The surface this antibody Fv covers on its target, a nonstructural protein, is built from helices, strands and the loops between them. It combines a largely hydrophobic patch with several acidic and basic side chains.

Target sequence: MSNQVLVSIFDHAVGVYTPAMCVPAESVAIRSFQSEIRRVDPDNLLHTNKEDFTLYRVGEFDLDTGSVITNDPRVLIHGRDVMHVVFPAPDKSGSYGGTTAD

Starting design: VH: QVQLVQSGAEVKKPGASVKVSCKAFGETFTDNLIHWVRQAPGQGLEWVGWINPELGNTNYAQKFQGRVTMTRDTSISTAYMELSRLRSDDTAVYYCARSGFFGSKFDIWGQGTMVTVSS VL: DIQMTQSPSSVSASVGDRVTIACRASESVSYYFNWYQQRPGKAPQLLIYAATRLRSGVPSRFSGSGSGTDFTLTINSLQPEDFATYYCQQSGSTPPTFGGGTKLEIK

Backbone model:
């Protein structure tokens, strides 16, 4: 009821998980991951190397007790499966203010 | 081209509060985390916390729990940090800085806001 | 909290010199590690992220190495604009924490 979802990104090129983040729902993490992948920046590895990354659910954090409840990492979305927005493209990197969730 | 512009310097007395603003230009404000980092004169950098502008949720360093409040107004792309019950050792430059949602690399910084707490 | 121990605290060098700055984390941060440059009176600026990756626009005379607990920033052939304070920062654990800084001064 008051649990947060613990999420992390696995970097397949290095074989490690990012530091975990608490989010109020899986959909929030998925939206943030998609948005970051779409953010055009040569220093944003999620954008430049999206196929190396997978977003996982790794557990929950109980806001009432402070308990961490773990689960075997479960895929939420792969970076390679983040779809670009269809658009008339004003730049070469493809991000244009819209979001495609599928 | 992203830019963070902060409010001007403040002089406060002990026990007062200060509210510093950080306005974002040049990209979608809600796609990033906004962090606050301070630097006392002649000293290093100390993380205060972050706000997620999309959701309004926050994470504060333990040292500042109970004294700091971070808020935002998405309609004007502005984040705020308010620090209460000020002490002389709160004298510092307060920076806002951007990171992506899944990382704490601070690639864009505001110019800093000097807050001086003196009797 | 992860303690970041940065050395040396200051160094004097001449234009054209090679300088190496070390940073040690109290526990592994993998490659979640960054370097910043701060010129006097200015905000810090990101130089290197993910331990070894140069930010776009940073000159190639800067390089980062290391992973886990031991990290190094190297500046080859110092230029006048490189005289600043350098900070390491871990991003592998909350709270993110910074080293104490290394002040690079002209000899």
């Amino acid at each position: 009821m008051s649990n947060q979802v613990l999420v992390s990104i696995f970097d397949h090129a290095v074989g490690v998980y990012t530091p975990a983040m608490c989010v109020p729902a899986e959909s929030v993490a998925i939206r943030s991951f998609q948005s970051e992948i779409r953010r055009v920046d040569p220093d944003n590895l999620l954008h430049t190397n999206k196929e190396d990354f997978t977003l996982y659910r790794v557990g929950e954090f109980d806001l009432d007790t402070g308990s961490v409840i773990t689960n075997d990492p479960r895929v939420l979305i792969h970076g390679r499966d983040v779809m670009h927005v269809v658009f008339p493209a004003p730049d070469k990197s493809g991000s244009y203010g819209g979001t495609t969730a599928d | 081209q992203v830019q963070l512009v902060q409010s001007g310097a403040e002089v406060k007395k002990p026990g007062a509060s200060v509210k510093v603003s950080c306005k974002a230009f040049g990209e979608t404000f809600t796609d990033n985390l906004i962090h606050w980092v301070r630097q006392a004169p002649g000293q290093g950098l100390e993380w205060v916390g972050w706000i997620n502008p999309e959701l309004g949720n926050t994470n504060y360093a333990q040292k500042f729990q109970g004294r700091v409040t971070m808020t935002r107004d998405t309609s004007i792309s502005t984040a705020y940090m308010e620090l209460s019950r000020l002490r002389s050792d709160d004298t510092a430059v307060y920076y806002c800085a951007r990171s992506g949602f899944f990382g704490s690399k601070f690639d864009i910084w505001g110019q800093g806001t000097m807050v001086t707490v003196s009797s | 909290d992860i303690q970041m121990t940065q050395s040396p605290s200051s160094v004097s060098a001449s234009v054209g010199d090679r300088v190496t700055i070390a940073c040690r984390a109290s526990e592994s941060v993998s490659y979640y590690f960054n370097w910043y440059q701060q010129r006097p009176g200015k905000a810090p600026q990101l130089l290197i992220y993910a331990a070894t990756r140069l930010r776009s626009g940073v000159p190639s005379r800067f390089s980062g190495s290391g992973s886990g607990t031991d990290f190094t920033l190297t500046i080859n052939s110092l230029q006048p604009e490189d005289f600043a304070t350098y900070y390491c920062q871990q991003s592998g654990s909350t709270p993110p924490t910074f080293g104490g800084g290394t002040k690079l001064e002209i000899k």

All structures and binding outcomes here come from computation, not experiment. Antibody residues are marked VH or VL, unmarked residues belong to the target, and numbering is sequential along each chain.

At the start, VH Phe102 in CDR-H3 lies against Ile9, Ser32, Phe33 and Leu55. CDR-L1 covers residues from Asp11 to Pro19, while CDR-L2 meets Pro42, Asp43 and Leu45. Each candidate is made from, and compared with, the best design so far, called the reference.

With VL Tyr32Phe, predicted affinity increases over the starting design. The tyrosine in CDR-L1 touches Thr18 and Pro19 and hydrogen-bonds to the Thr18 backbone. Phenylalanine gives up that bond, but the pose shifts and the ring also reaches Val16 and Tyr17. Broader packing appears to outweigh the lost hydroxyl, and this candidate becomes the reference.

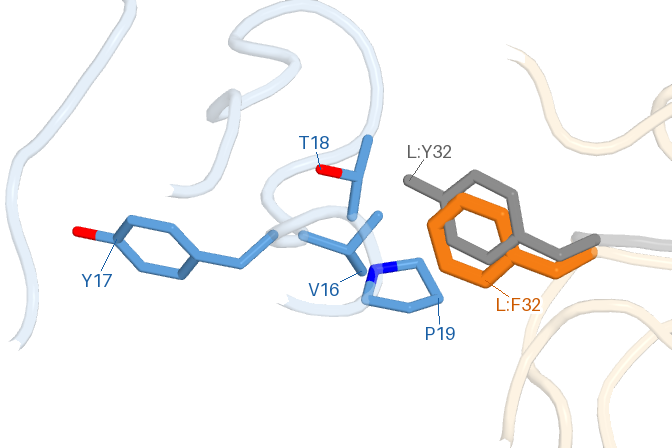
VL Tyr32Phe beside Val16, Tyr17, Thr18 and Pro19, with the old side chain gray, the new one orange and target residues blue. Only one of the repeated predictions is pictured each time, with dashes for its possible hydrogen bonds; the text follows the consensus of the predictions, so the two can differ.

Predicted binding by VH Asn32Phe surpasses that of the reference. The asparagine in CDR-H1 only grazes Arg39, and the phenylalanine makes no lasting target contact, so the contacts do not explain the gain. The mutation is carried forward.

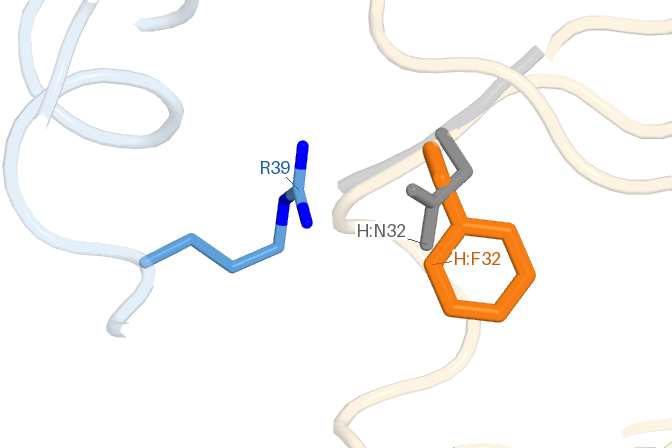
VH Asn32Phe near target Arg39.

Modelled with the target, VH Gly100Pro/VL Arg55Ser/VL Gly92Leu seems a far weaker binder. In the reference, VL Arg55 rests against Asp43, VH Gly100 skims Glu36 and Arg39, and VL Gly92 skims Pro19. The candidate cannot be placed reliably on the target, and this result alone singles out none of its mutations.

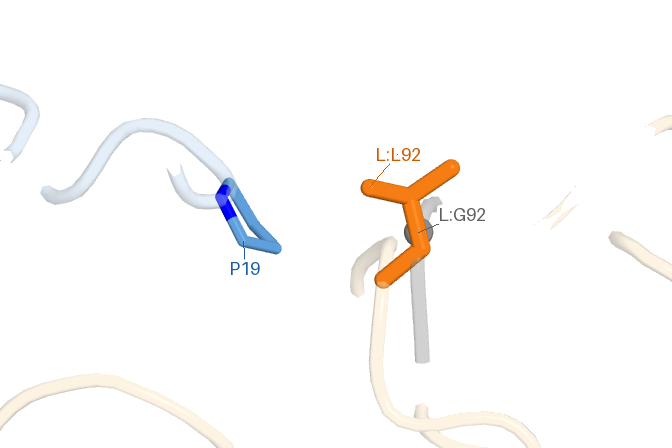
VL Gly92Leu near target Pro19.

Following VL Tyr31Arg/VL Phe32Asn/VL Arg53Leu, computed affinity decreases sharply. VL Tyr31 hydrogen-bonds to Asp11 and covers Val14 and Val16, whereas arginine merely brushes Val14. VL Asn32 keeps only Pro19, while VL Leu53 preserves the contact with Leu45. Stripping both rings from CDR-L1 is a plausible cause, although the mutations are not tested separately.

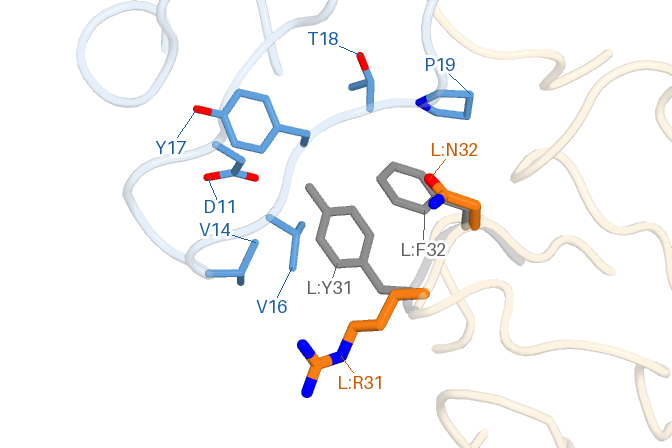
VL Tyr31Arg and VL Phe32Asn with target Asp11, Val14 and Val16 through Pro19.

Expected binding by VL Ser30Thr trails the reference by a wide margin. Either side chain makes only glancing contact with Val16. Elsewhere, VH Phe102 picks up Val7, and the framework residue VL Tyr49 loses its hydrogen bond to Asp43. That loss may contribute, but nothing local explains why one methyl group costs so much.

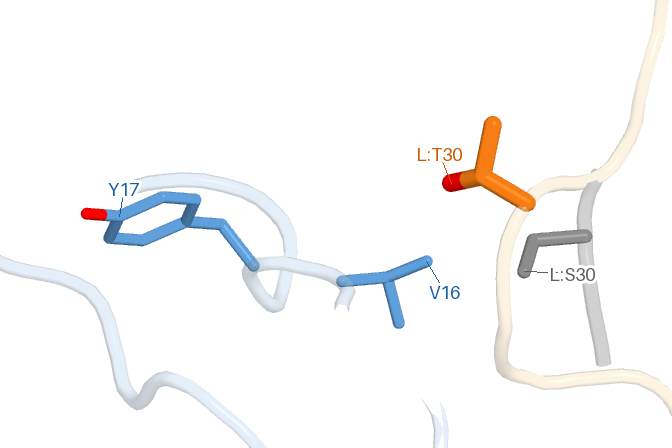
VL Ser30Thr near target Val16 and Tyr17.

In the modelled complex, VL Ser91Thr seems to bind about as well as the reference. This CDR-L3 position stays at the fringe of Pro19. Contacts appear between VH Asp31 and Ser35, VH Phe101 and Met21, and VH Lys105 and Asp43, yet they bring no clear advantage. The mutation is not kept.

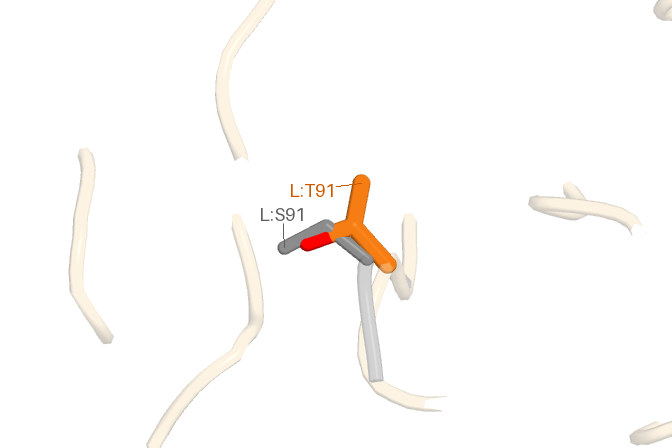
VL Ser91Thr, with no target residue close enough to be drawn.

Predicted affinity falls steeply with VH Leu55Glu/VH Phe102Met/VL Ser91Ile, and no dependable pose emerges. Glutamate puts a charge where VH Leu55 meets Pro24. Methionine replaces a ring nestled among Ile9, Met21, Phe33 and Leu55, and isoleucine adds bulk near Pro19. Any of these could disturb the fit.

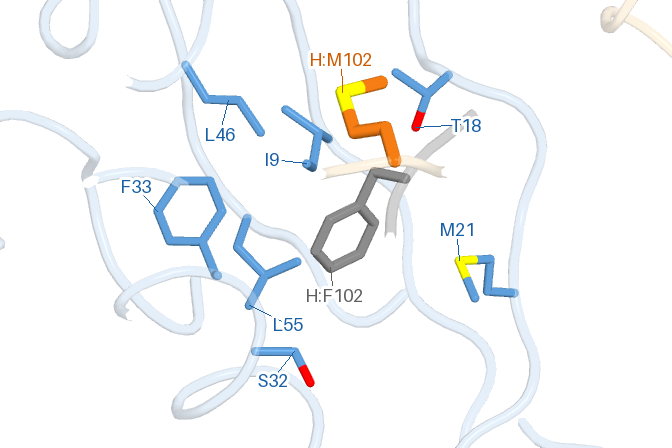
VH Phe102Met, laid onto the reference pose, among target Ile9, Met21, Phe33, Leu46 and Leu55.

Computed binding by VL Arg55Asn lags far behind the reference. The CDR-L2 arginine lies against Asp43, and with asparagine the placement of the antibody becomes uncertain. A long, positive side chain probably suits this acidic spot, which also fits the earlier candidate carrying serine here.

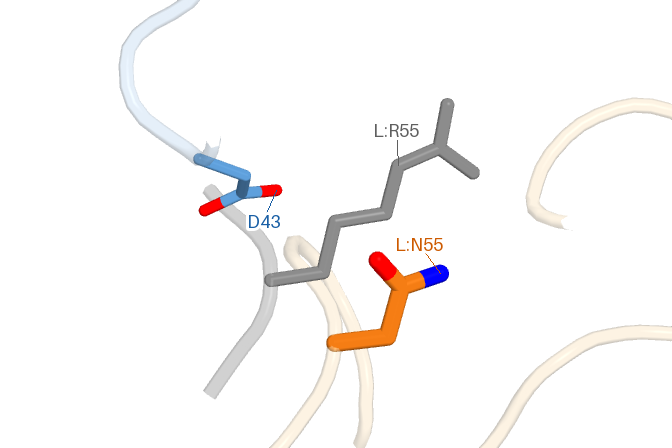
VL Arg55Asn near target Asp43.

As modelled, VH Phe101Ile/VH Lys105Ser/VL Val29Ile appears to be a weaker binder. VH Ile101 contacts Met21 in place of Ser32, and VH Ser105 loses the lysine's hydrogen bond to the Asp43 backbone, presumably for lack of reach. VL position 29 has no stable target contact in either form. A hydrogen bond gained between VH Asp31 and Ser35 does not make up the difference.

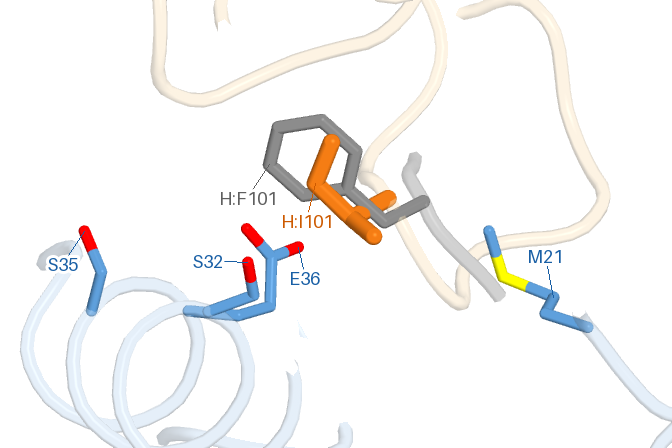
VH Phe101Ile with target Met21, Ser32, Ser35 and Glu36.

After VH Glu54Gln, predicted affinity is maintained. The CDR-H2 glutamate forms a salt bridge with Arg31, which glutamine hardly reaches. The bridge seems to add little, perhaps because pairing charges also means pulling them away from water. The reference stays as it is.

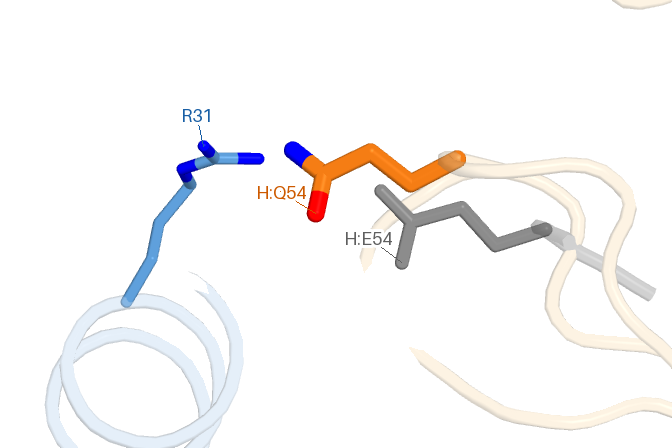
VH Glu54Gln near target Arg31.

Modelled binding by VH Phe101Ile alone falls short of the reference. Packing against Ser32 gives way to faint contacts with Met21, Ser32 and Glu36. VH Leu55 also loses Pro24, although VH Arg98 gains a salt bridge with Asp41. Isoleucine, branched close to the backbone, may fit this loop position poorly.

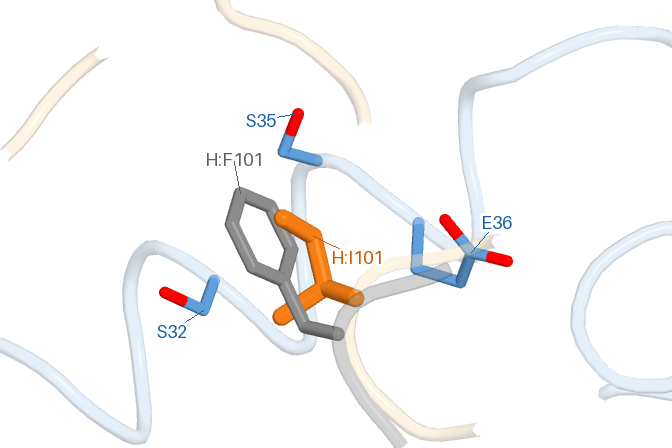
VH Phe101Ile with target Ser32, Ser35 and Glu36.

The VH Leu55Glu/VH Arg98Glu/VL Arg53Val candidate is predicted to be a much weaker binder. Its pose is too uncertain to read. In the reference, VH Leu55 touches Pro24, VL Arg53 touches Leu45, and VH Arg98 sits near the like-charged Arg39. Reversing that charge could relieve repulsion, but the acidic Asp41 is also nearby. The effects of the mutations cannot be separated.

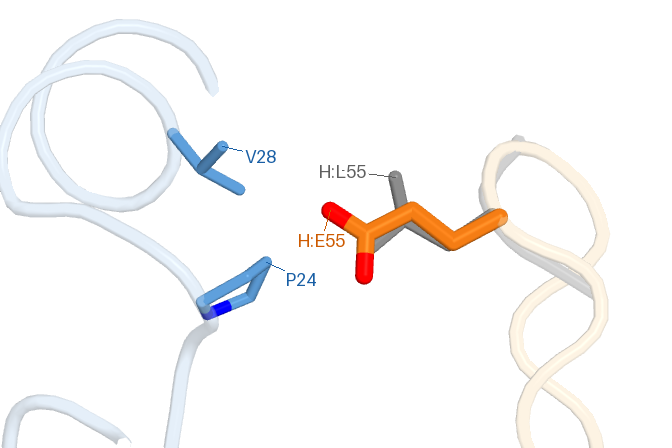
VH Leu55Glu, laid onto the reference pose, near target Pro24 and Val28.

With VL Ser91Arg, expected affinity drops greatly. Arginine, like serine, scarcely meets Pro19, and VH Phe101 even gains contacts with Met21 and Val23, so the contacts leave the loss unexplained. Since threonine is tolerated, the position may lack room for a large, charged residue.

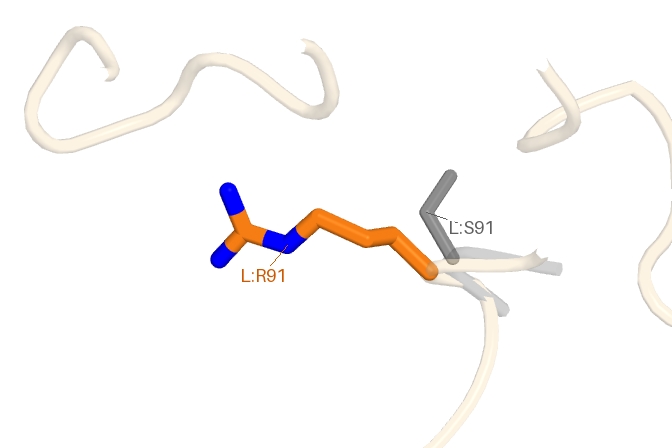
VL Ser91Arg, with no target residue close enough to be drawn.

Predicted binding by VH Gly100Ser/VL Phe32Tyr/VL Pro96Tyr is far below that of the reference. VH Ser100 gains a hydrogen bond to Glu36, but VL Tyr32 loses Val16, and VL position 96 remains without a persistent target contact. Tyrosine is already the less favored residue at VL position 32, and replacing a glycine and a proline may also alter loop shape.

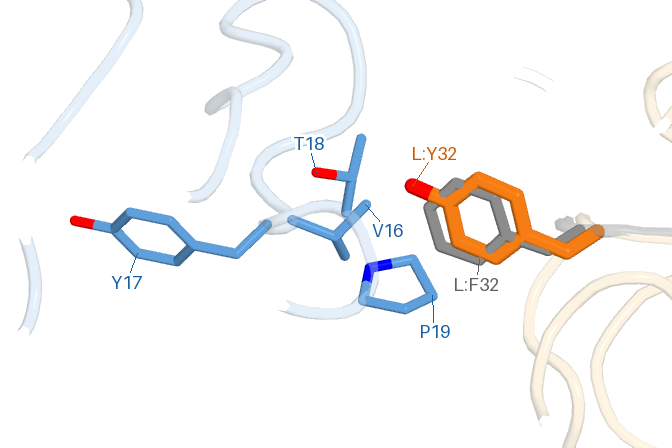
VL Phe32Tyr beside target Val16, Tyr17, Thr18 and Pro19.

Modelled on its own, VL Gly92Leu seems a weaker binder. Leucine settles against Pro19, which glycine only skims, but VL Tyr31 loses its packing against Asp11. Added bulk in CDR-L3 may make one contact at the expense of another.

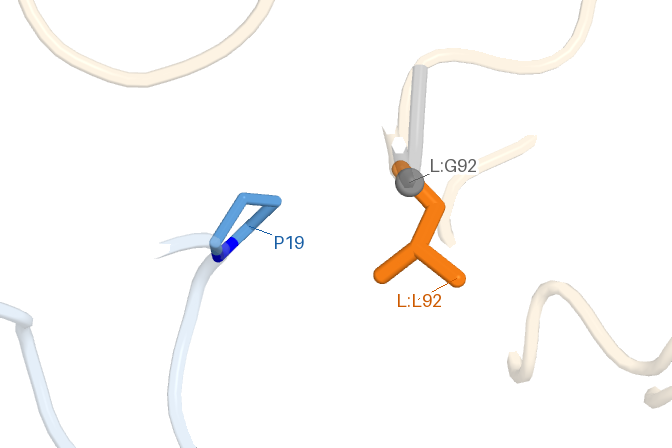
VL Gly92Leu beside target Pro19.

Following VH Phe101Lys/VH Gly103Met/VL Ser30Lys, predicted affinity increases greatly. VH Gly103 has no regular partner on the target, whereas methionine reaches Thr18 and Phe53. VH Lys101 only brushes Met21 and Ser32, and VL Lys30 stays at the edge of Val16. Meanwhile, VH Lys105 gains packing against Asp43 and VH Phe102 loses Leu55. A flexible, nonpolar side chain meeting an aromatic ring is an attractive explanation, but no candidate isolates it. All three mutations are kept.

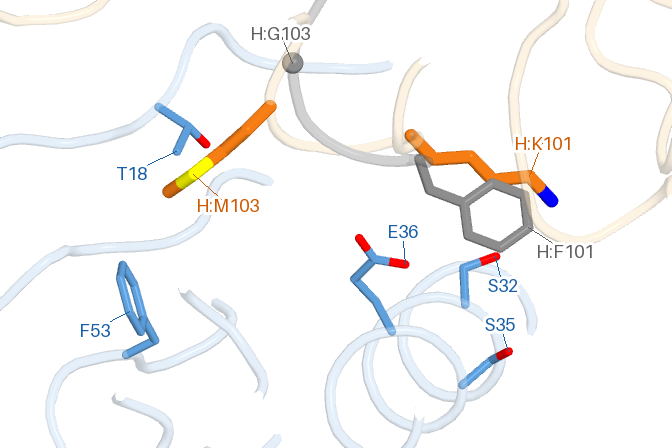
VH Phe101Lys and VH Gly103Met with target Thr18, Ser32, Ser35, Glu36 and Phe53.

The best design overall is therefore VH Asn32Phe/VH Phe101Lys/VH Gly103Met/VL Ser30Lys/VL Tyr32Phe. Its interface is modelled with confidence, and it is predicted to bind far better than the start.

Final design: VH: QVQLVQSGAEVKKPGASVKVSCKAFGETFTDFLIHWVRQAPGQGLEWVGWINPELGNTNYAQKFQGRVTMTRDTSISTAYMELSRLRSDDTAVYYCARSGKFMSKFDIWGQGTMVTVSS VL: DIQMTQSPSSVSASVGDRVTIACRASESVKYFFNWYQQRPGKAPQLLIYAATRLRSGVPSRFSGSGSGTDFTLTINSLQPEDFATYYCQQSGSTPPTFGGGTKLEIK

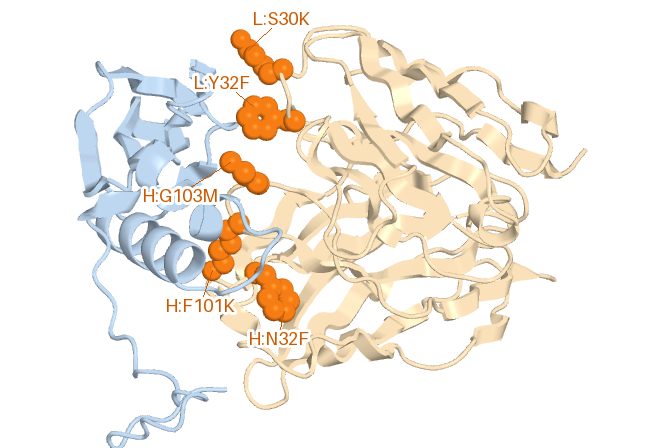
The whole final complex, with the target pale blue, the antibody pale orange and side chains that differ from the start as orange spheres.

Against this target, the predictions favor aromatic and nonpolar packing from CDR-H3 and CDR-L1. VH Phe102 sits among Ile9, Met21, Phe33 and Leu46, and VH Met103 extends to Thr18 and Phe53. VL Tyr31 uses its hydroxyl at Asp11, while VL position 32 does better with a plain phenyl ring along Val16 to Pro19. Phenylalanine is also preferred to asparagine at VH position 32, for reasons the contacts do not reveal.

Around Asp43, the favored design offers basic and hydrogen-bonding partners: VL Arg55, VH Lys105, VL Tyr49 and VL Ser56, of which only the arginine is tested alone. It also keeps the nonpolar VH Leu55 against Pro24 and Val28, whereas the salt bridge from VH Glu54 appears dispensable.

The predictions argue against VH Ile101, VL Thr30, VL Asn55, VL Arg91 and VL Leu92. These warnings apply to particular side chains, since the best design carries lysine at both VH position 101 and VL position 30.